# A nanobody on the helical face of a DUF1127 protein

The surface in question is a short run of helices and connecting loops, where aliphatic side chains lie among charged ones. It belongs to a DUF1127 domain-containing protein from Rhodobacteraceae bacterium HTCC2150, and the binder is a nanobody of 115 residues.

Target sequence: MTYVNLTQTQNGFLANLMDTLSSTFAKIGQDLIKKRMYRITVKELSALSGSELADLGIHRAQIRSIAYEGAYGAE

Starting nanobody: EVQLVESGGGLVQTGDSLRLSCAASGSTSFHVLMAWFRQAPGKQRELVARVNVFGYTNYADFAKVRFTISRDTAKQTVYLQMSSLRPEDTAVYYCAVIAGGRLYWGQGTQVTVSS

The two are predicted to dock like this:
Amino acid sequence: MTYVNLTQTQNGFLANLMDTLSSTFAKIGQDLIKKRMYRITVKELSALSGSELADLGIHRAQIRSIAYEGAYGAE
Amino acid sequence: EVQLVESGGGLVQTGDSLRLSCAASGSTSFHVLMAWFRQAPGKQRELVARVNVFGYTNYADFAKVRFTISRDTAKQTVYLQMSSLRPEDTAVYYCAVIAGGRLYWGQGTQVTVSS
Repeated sequence: MTYVNLTQTQNGFLANLMDTLSSTFAKIGQDLIKKRMYRITVKELSALSGSELADLGIHRAQIRSIAYEGAYGAE
Repeated sequence: EVQLVESGGGLVQTGDSLRLSCAASGSTSFHVLMAWFRQAPGKQRELVARVNVFGYTNYADFAKVRFTISRDTAKQTVYLQMSSLRPEDTAVYYCAVIAGGRLYWGQGTQVTVSS
């Protein structure tokens, strides 16, 4: 039983480690995508004229909040 | 550089549903914001809905219940699902996108709702 217990312990440890690494990498990837998309959204909206922003229903003061809420959510 | 092809407009009856499509093509595939506008005869062009790159939507008050904007980033296409159409929804519907720091407009598609 000792070999079986060690094997199950190592398999459980490796499974938990793999789950932790996968979830950590997924979170890092999501955060990088959100940060890139935030920066691009701010840059592209800021390049529009005041009349173009007004057509979209956007005031220039709202650009950062729109980009932030889009990337990170309302809460 | 960005070309917009609108489709799905036409003549329908009150209470019908209609789905508009707008496919963006050109040198870039990234669009930070896509939107639908409409302009009825004798009225100013007005925002119907917009969707940003993250899928967050914003609707005009008249559209909040009956219309749904969505986008398919892989196809570079924005949709407007219109339900429970009324004669006052009769307008030319325009698609708009932001790409490369510029605002691009489609030529419009006519939607006519008969009573």

Residues are numbered sequentially along each chain, without an antibody numbering scheme. Nothing here has been assayed: all structures and effects on binding are computed. Each step makes one or two replacements in the reference, the best design so far. The first reference is the starting nanobody, which the model cannot place on the target with confidence.

## 1. F30K

The predicted outcome of F30K is a complex of about the same stability. An aromatic ring in CDR1 gives way to a flexible, positive side chain, but neither version has a reliable pose from which to read contacts. The reference stays.

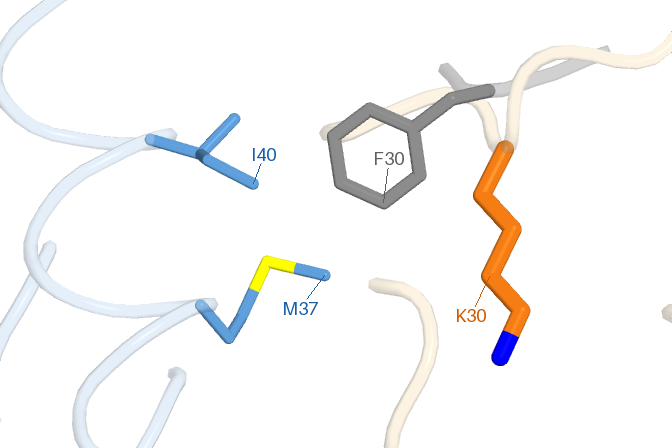
F30K near target M37 and I40, with the old side chain in gray, the new one in orange and target residues in blue. Each close-up shows one of several predicted models, with close polar atoms joined by dashes; the text follows the consensus of the predictions, so the two can differ.

## 2. L33A/Y56K

If L33A/Y56K were made, binding would probably be compromised. The pair removes hydrophobic surface from CDR1 and exchanges a CDR2 ring for a charge. With the pose still uncertain, the loss cannot be traced to either, and both are dropped.

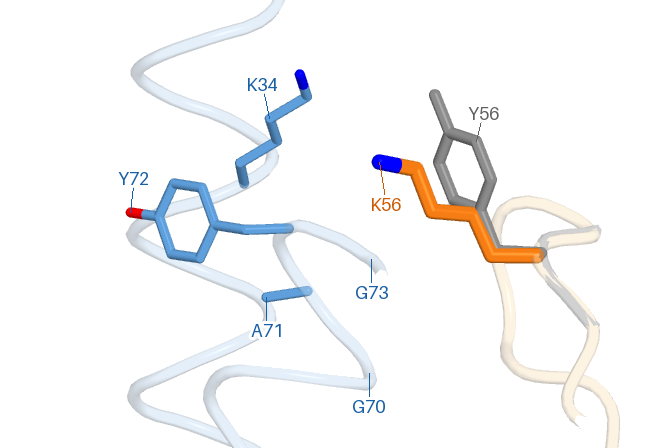
Y56K, with the old binder laid onto the new pose, near target K34, G70, A71, Y72 and G73.

## 3. L33I/A99S

In the mutant L33I/A99S, predicted binding is roughly preserved. Both replacements are mild, shifting a branch point in CDR1 and adding a hydroxyl in CDR3. The binder still has no dependable placement, and the reference is unchanged.

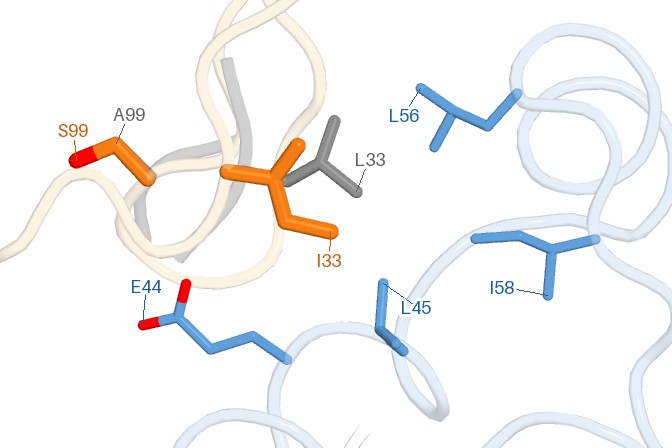
L33I/A99S with target E44, L45, L56 and I58.

## 4. I98Y/G101N

Next comes I98Y/G101N, for which computed binding worsens. CDR3 acquires a large phenolic ring and loses a flexible glycine. No trustworthy contacts are available to explain the result, and the pair is set aside.

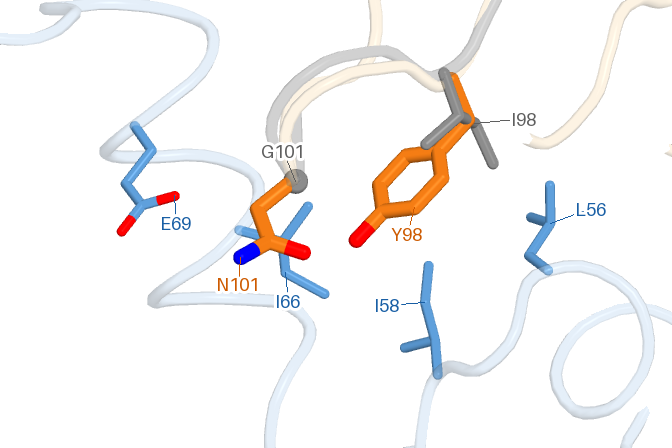
I98Y/G101N, with the old binder laid onto the new pose, near target L56, I58, I66 and E69.

## 5. I98R/R102W

I98R/R102W destabilizes the modelled complex. In effect, a positive charge moves along CDR3 to a formerly aliphatic position, and a bulky indole takes its old place. The pose remains unresolved, and neither replacement is kept.

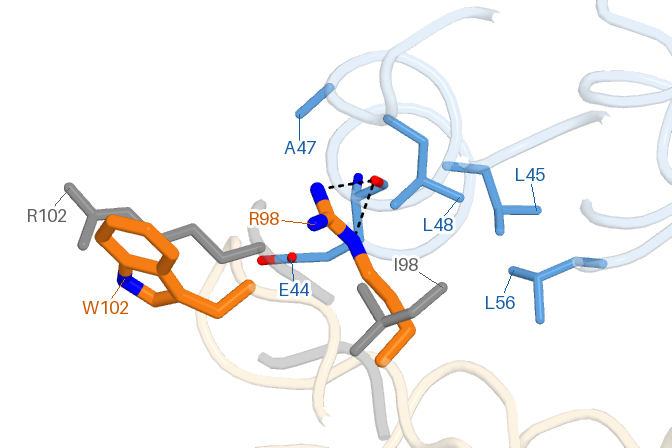
I98R/R102W with target E44, L45, A47, L48 and L56.

## 6. V32R/G100R

With V32R/G100R, binding would probably suffer. Long cationic side chains replace small residues in CDR1 and CDR3. Although the target offers acidic groups, no convincing pose emerges, and the starting nanobody remains the reference.

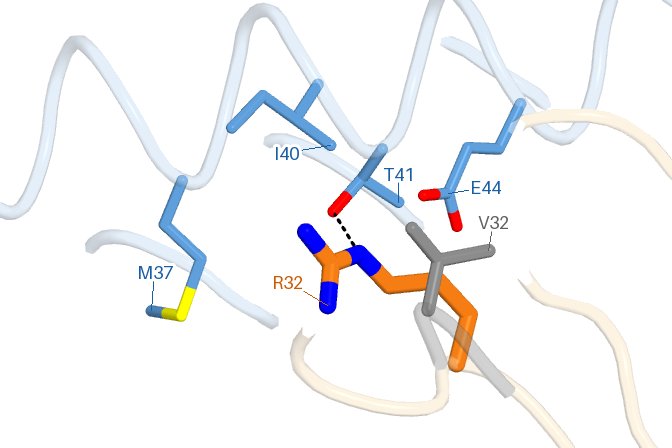
V32R with target M37, I40, T41 and E44.

## 7. N58L/I98L

The mutant N58L/I98L shows enhanced predicted binding, and a credible pose appears. L98 in the binder's CDR3 rests against target E44, L45 and L48, while L58 in CDR2 makes no persistent contact.

Leucine branches farther from the backbone than isoleucine, which may suit this patch of leucines and glutamate methylenes. The contacts point to L98, but the replacements are not tested apart. Both enter the new reference.

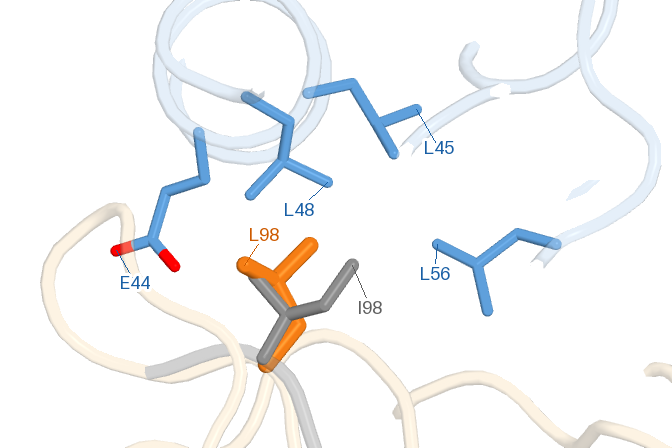
I98L with target E44, L45, L48 and L56.

## 8. L103F

For L103F, the prediction is that binding worsens. In the reference, this CDR3 leucine lies against target E52 and L56; with phenylalanine, the pose becomes uncertain. A rigid ring may fit here less well than an aliphatic chain, so hydrophobicity alone seems insufficient. The leucine stays.

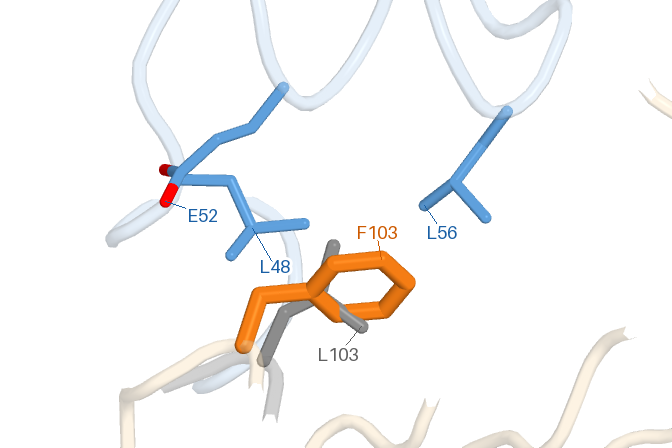
L103F with target L48, E52 and L56.

## 9. A99L/G101A

The computed outcome of A99L/G101A is a less stable complex. Beforehand, binder A99 grazes target E44 and the backbone of binder G101 forms a hydrogen bond to it. Afterwards there is no reliable pose. Added bulk may disturb this part of CDR3, though the responsible position is unknown. Both replacements are discarded.

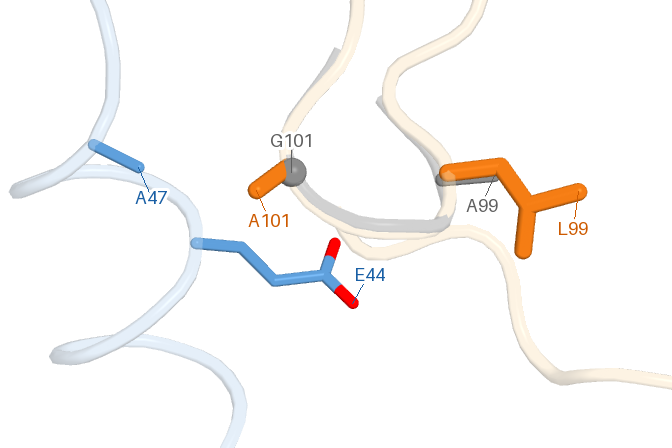
A99L/G101A with target E44 and A47.

## 10. G101R

If G101R were made, binding would probably be greatly improved. The backbone hydrogen bond to target E44 survives, and the new side chain lies along target K43 and A47. Elsewhere, binder L33 gains contact with target L56.

No salt bridge appears, so the benefit plausibly comes from arginine's long stem covering helix surface that glycine cannot reach. Position 101 evidently need not be glycine. This design becomes the reference.

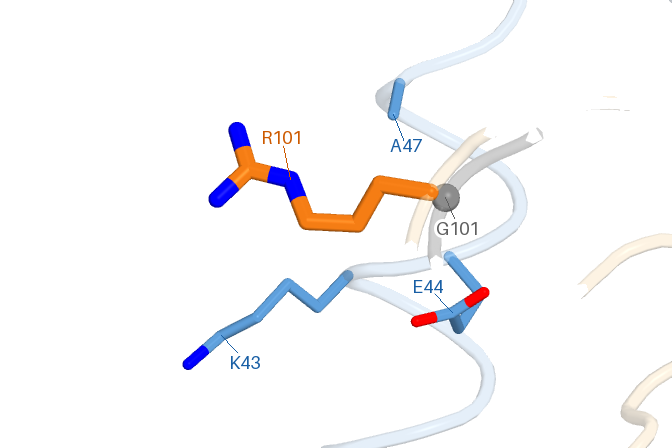
G101R with target K43, E44 and A47.

## 11. L98Y

In the mutant L98Y, predicted binding is sharply diminished. Leucine's fit against target E44, L45 and L48 is lost along with any confidence in the pose. This single replacement shows how sensitive position 98 is; tyrosine is probably too large or too polar for the patch. L98 is retained.

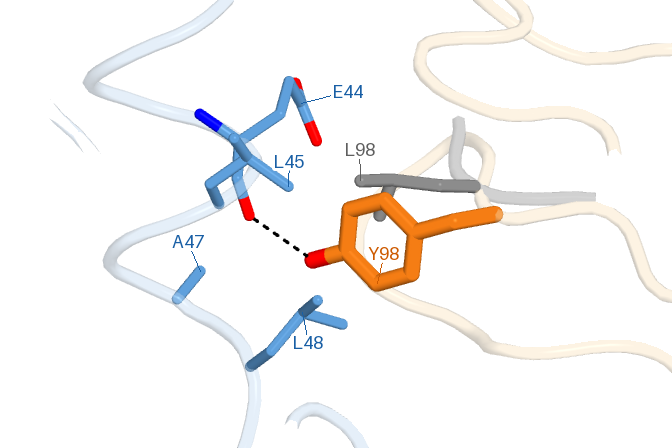
L98Y with target E44, L45, A47 and L48.

## 12. F30I/Y56I

With F30I/Y56I, computed binding improves. In CDR1, F30 meets target M37 and I40, whereas I30 keeps only M37. In CDR2, Y56 leans on target G70, which I56 merely brushes.

Contact shrinks at both positions, so it does not explain the gain, and neither replacement can be credited alone. Both are carried into the new reference.

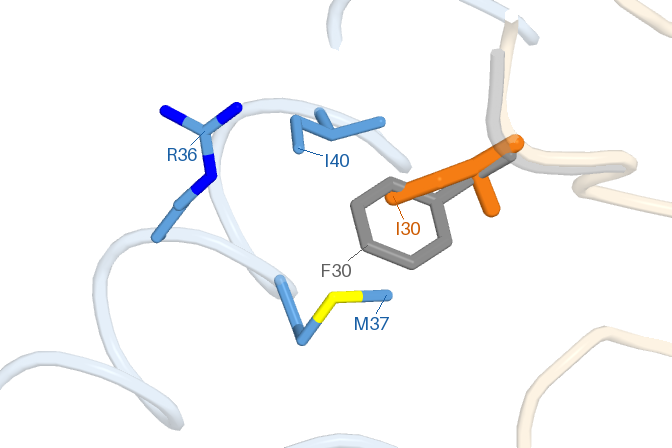
F30I with target R36, M37 and I40.

## 13. F54H/G100K

F54H/G100K is predicted to destabilize the complex. F54 in the binder's CDR2 spans target M37, T41, G70 and A71. Histidine hydrogen-bonds to the backbone of G70 and A71 and touches G73, but leaves M37 and T41. Binder K100 keeps glycine's backbone bond to target E44.

Elsewhere, binder I56 reaches target E69 and G73, binder L103 takes over from L33 against target L56, and binder R101 loses target K43. The new polar bonds may not repay the lost hydrophobic contact, although the lysine could also contribute. The reference stands.

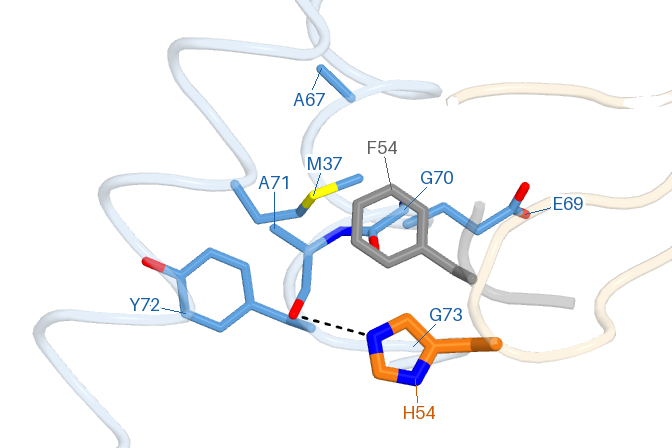
F54H with target M37, A67, E69, G70, A71, Y72 and G73.

## 14. R50Q/L103V

If R50Q/L103V were made, binding would probably be severely compromised. R50 in the binder's CDR2 hydrogen-bonds to the backbone of target L56 and lies against L56 and I58, while binder L103 only skims target L48 and E52. The variant has no dependable pose.

Glutamine lacks arginine's reach and charge, making it the likelier cause, but the shorter valine is not excluded. Neither is kept.

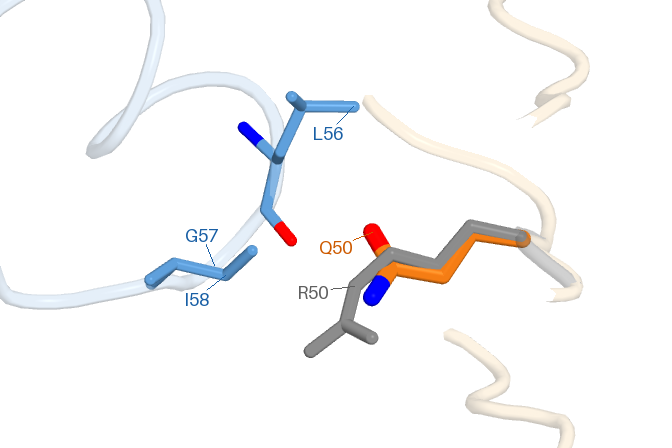
R50Q, with the variant laid onto the earlier design's pose, near target L56, G57 and I58.

## 15. T57K

The mutant T57K essentially preserves predicted binding. Neither threonine nor lysine at this CDR2 position stays in touch with the target. Binder R45 gains a salt bridge to target D55, and binder L103 settles against target E52, without a clear overall benefit. The reference keeps T57.

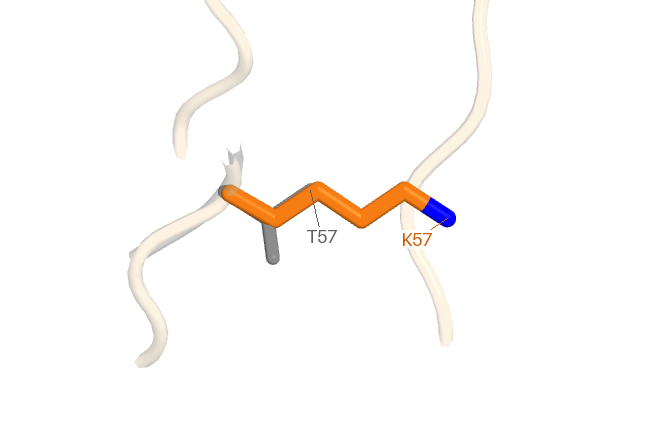
T57K, with no target residue close enough to be drawn.

## 16. V32I/L103F

In the case of V32I/L103F, modelled binding worsens. Binder V32 sits against target T41 and E44, and isoleucine adds I40. Binder F103 presses on target L48 and L56, where leucine only skims L48 and E52.

The wider contact does not account for the decline. L103F is also unfavorable alone in step 8, so the ring is suspect and the effect of V32I remains open. Both are dropped.

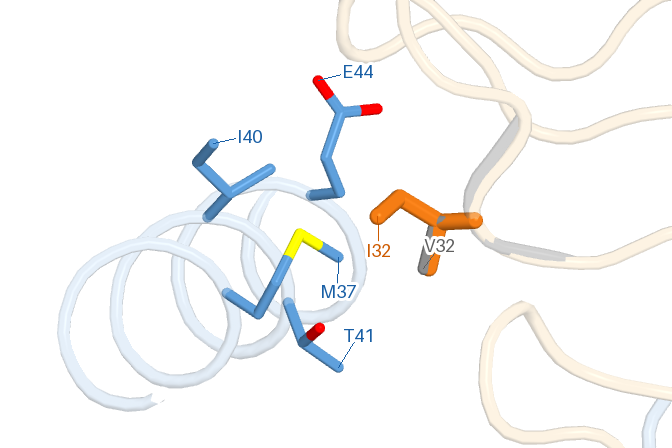
V32I with target M37, I40, T41 and E44.

## 17. I30M/L98F

The predicted outcome of I30M/L98F is a much less stable complex. Binder I30 had target M37 as its partner, and binder L98 had E44, L45 and L48; now the pose is unreliable. Phenylalanine lacks tyrosine's hydroxyl, so the resemblance to step 11 suggests that ring size or shape is the difficulty at 98, although methionine may share the blame. The reference is unchanged.

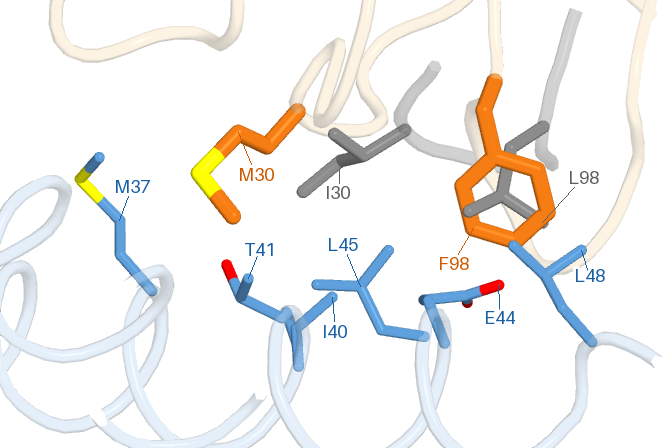
I30M/L98F with target M37, I40, T41, E44, L45 and L48.

## 18. L33V

If L33V were made, binding would probably be little affected. The CDR1 leucine rests on target L56, whereas the shorter valine only brushes L45 and L56. As in step 15, binder R45 pairs with target D55 and binder L103 meets target E52, perhaps offsetting the looser fit. The reference keeps L33.

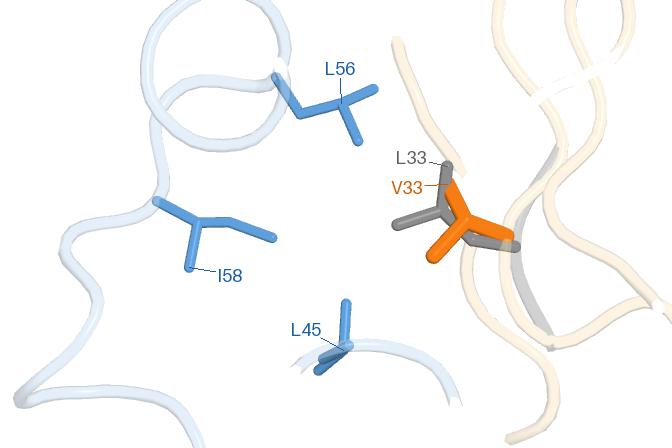
L33V with target L45, L56 and I58.

## 19. F54M/R101E

In the mutant F54M/R101E, predicted binding is diminished. Methionine keeps only target G70 from the broad footprint of binder F54. Binder E101 retains arginine's contacts with target K43 and A47 and the backbone bond to E44, while adding close contact with E44 and a salt bridge to K43. Binder L33 loses target L56.

The salt bridge does not rescue the pair. Lost contact at 54 would agree with step 13, but a negative charge beside target E44 could also be costly. Neither replacement is adopted.

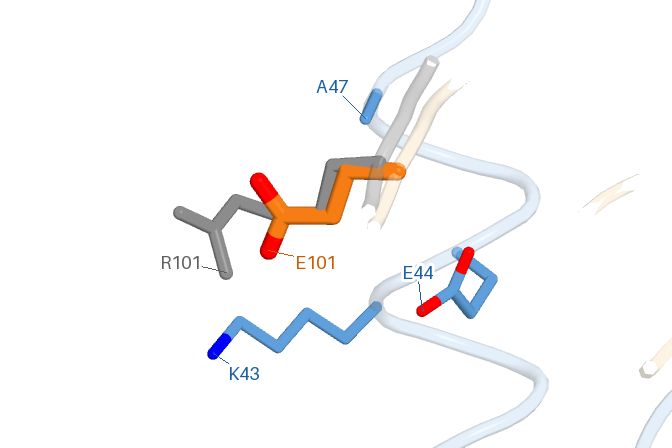
R101E with target K43, E44 and A47.

## What the target asks of a binder

The best design is the reference from step 12, carrying F30I/Y56I/N58L/I98L/G101R. Its predicted binding is far better than that of the start, and its modelled interface is moderately confident.

Final nanobody: EVQLVESGGGLVQTGDSLRLSCAASGSTSIHVLMAWFRQAPGKQRELVARVNVFGITLYADFAKVRFTISRDTAKQTVYLQMSSLRPEDTAVYYCAVLAGRRLYWGQGTQVTVSS

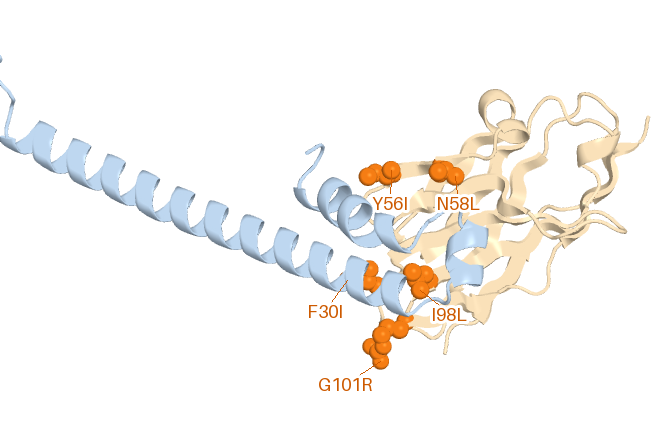
The whole final complex, with the target in pale blue, the binder in pale orange and side chains that differ from the start as orange spheres.

The predictions favor a CDR3 that follows the helix around target E44. This means leucine at binder position 98, against E44, L45 and L48; backbone hydrogen bonds to E44 from positions 100 and 101; and arginine at 101, reaching over target K43 and A47.

Around target L56 they favor a largely hydrophobic cradle, made of binder L33 (where valine is tolerated) and framework residues F37 and L47, the latter two never varied. Binder R50 adds a long side chain that hydrogen-bonds to the backbone of target L56. Toward target M37 and T41, the favored design presents aliphatic I30, V32 and V53 together with the ring of F54, which also covers target G70 and A71. The evidence for R50 and F54 comes only from paired replacements.

The predictions argue against aromatic rings at binder positions 98 and 103, and caution against giving up R50 or F54. On this surface, an extra contact, hydrogen bond or salt bridge does not by itself improve computed binding, and the fit of the nonpolar side chains appears to matter more.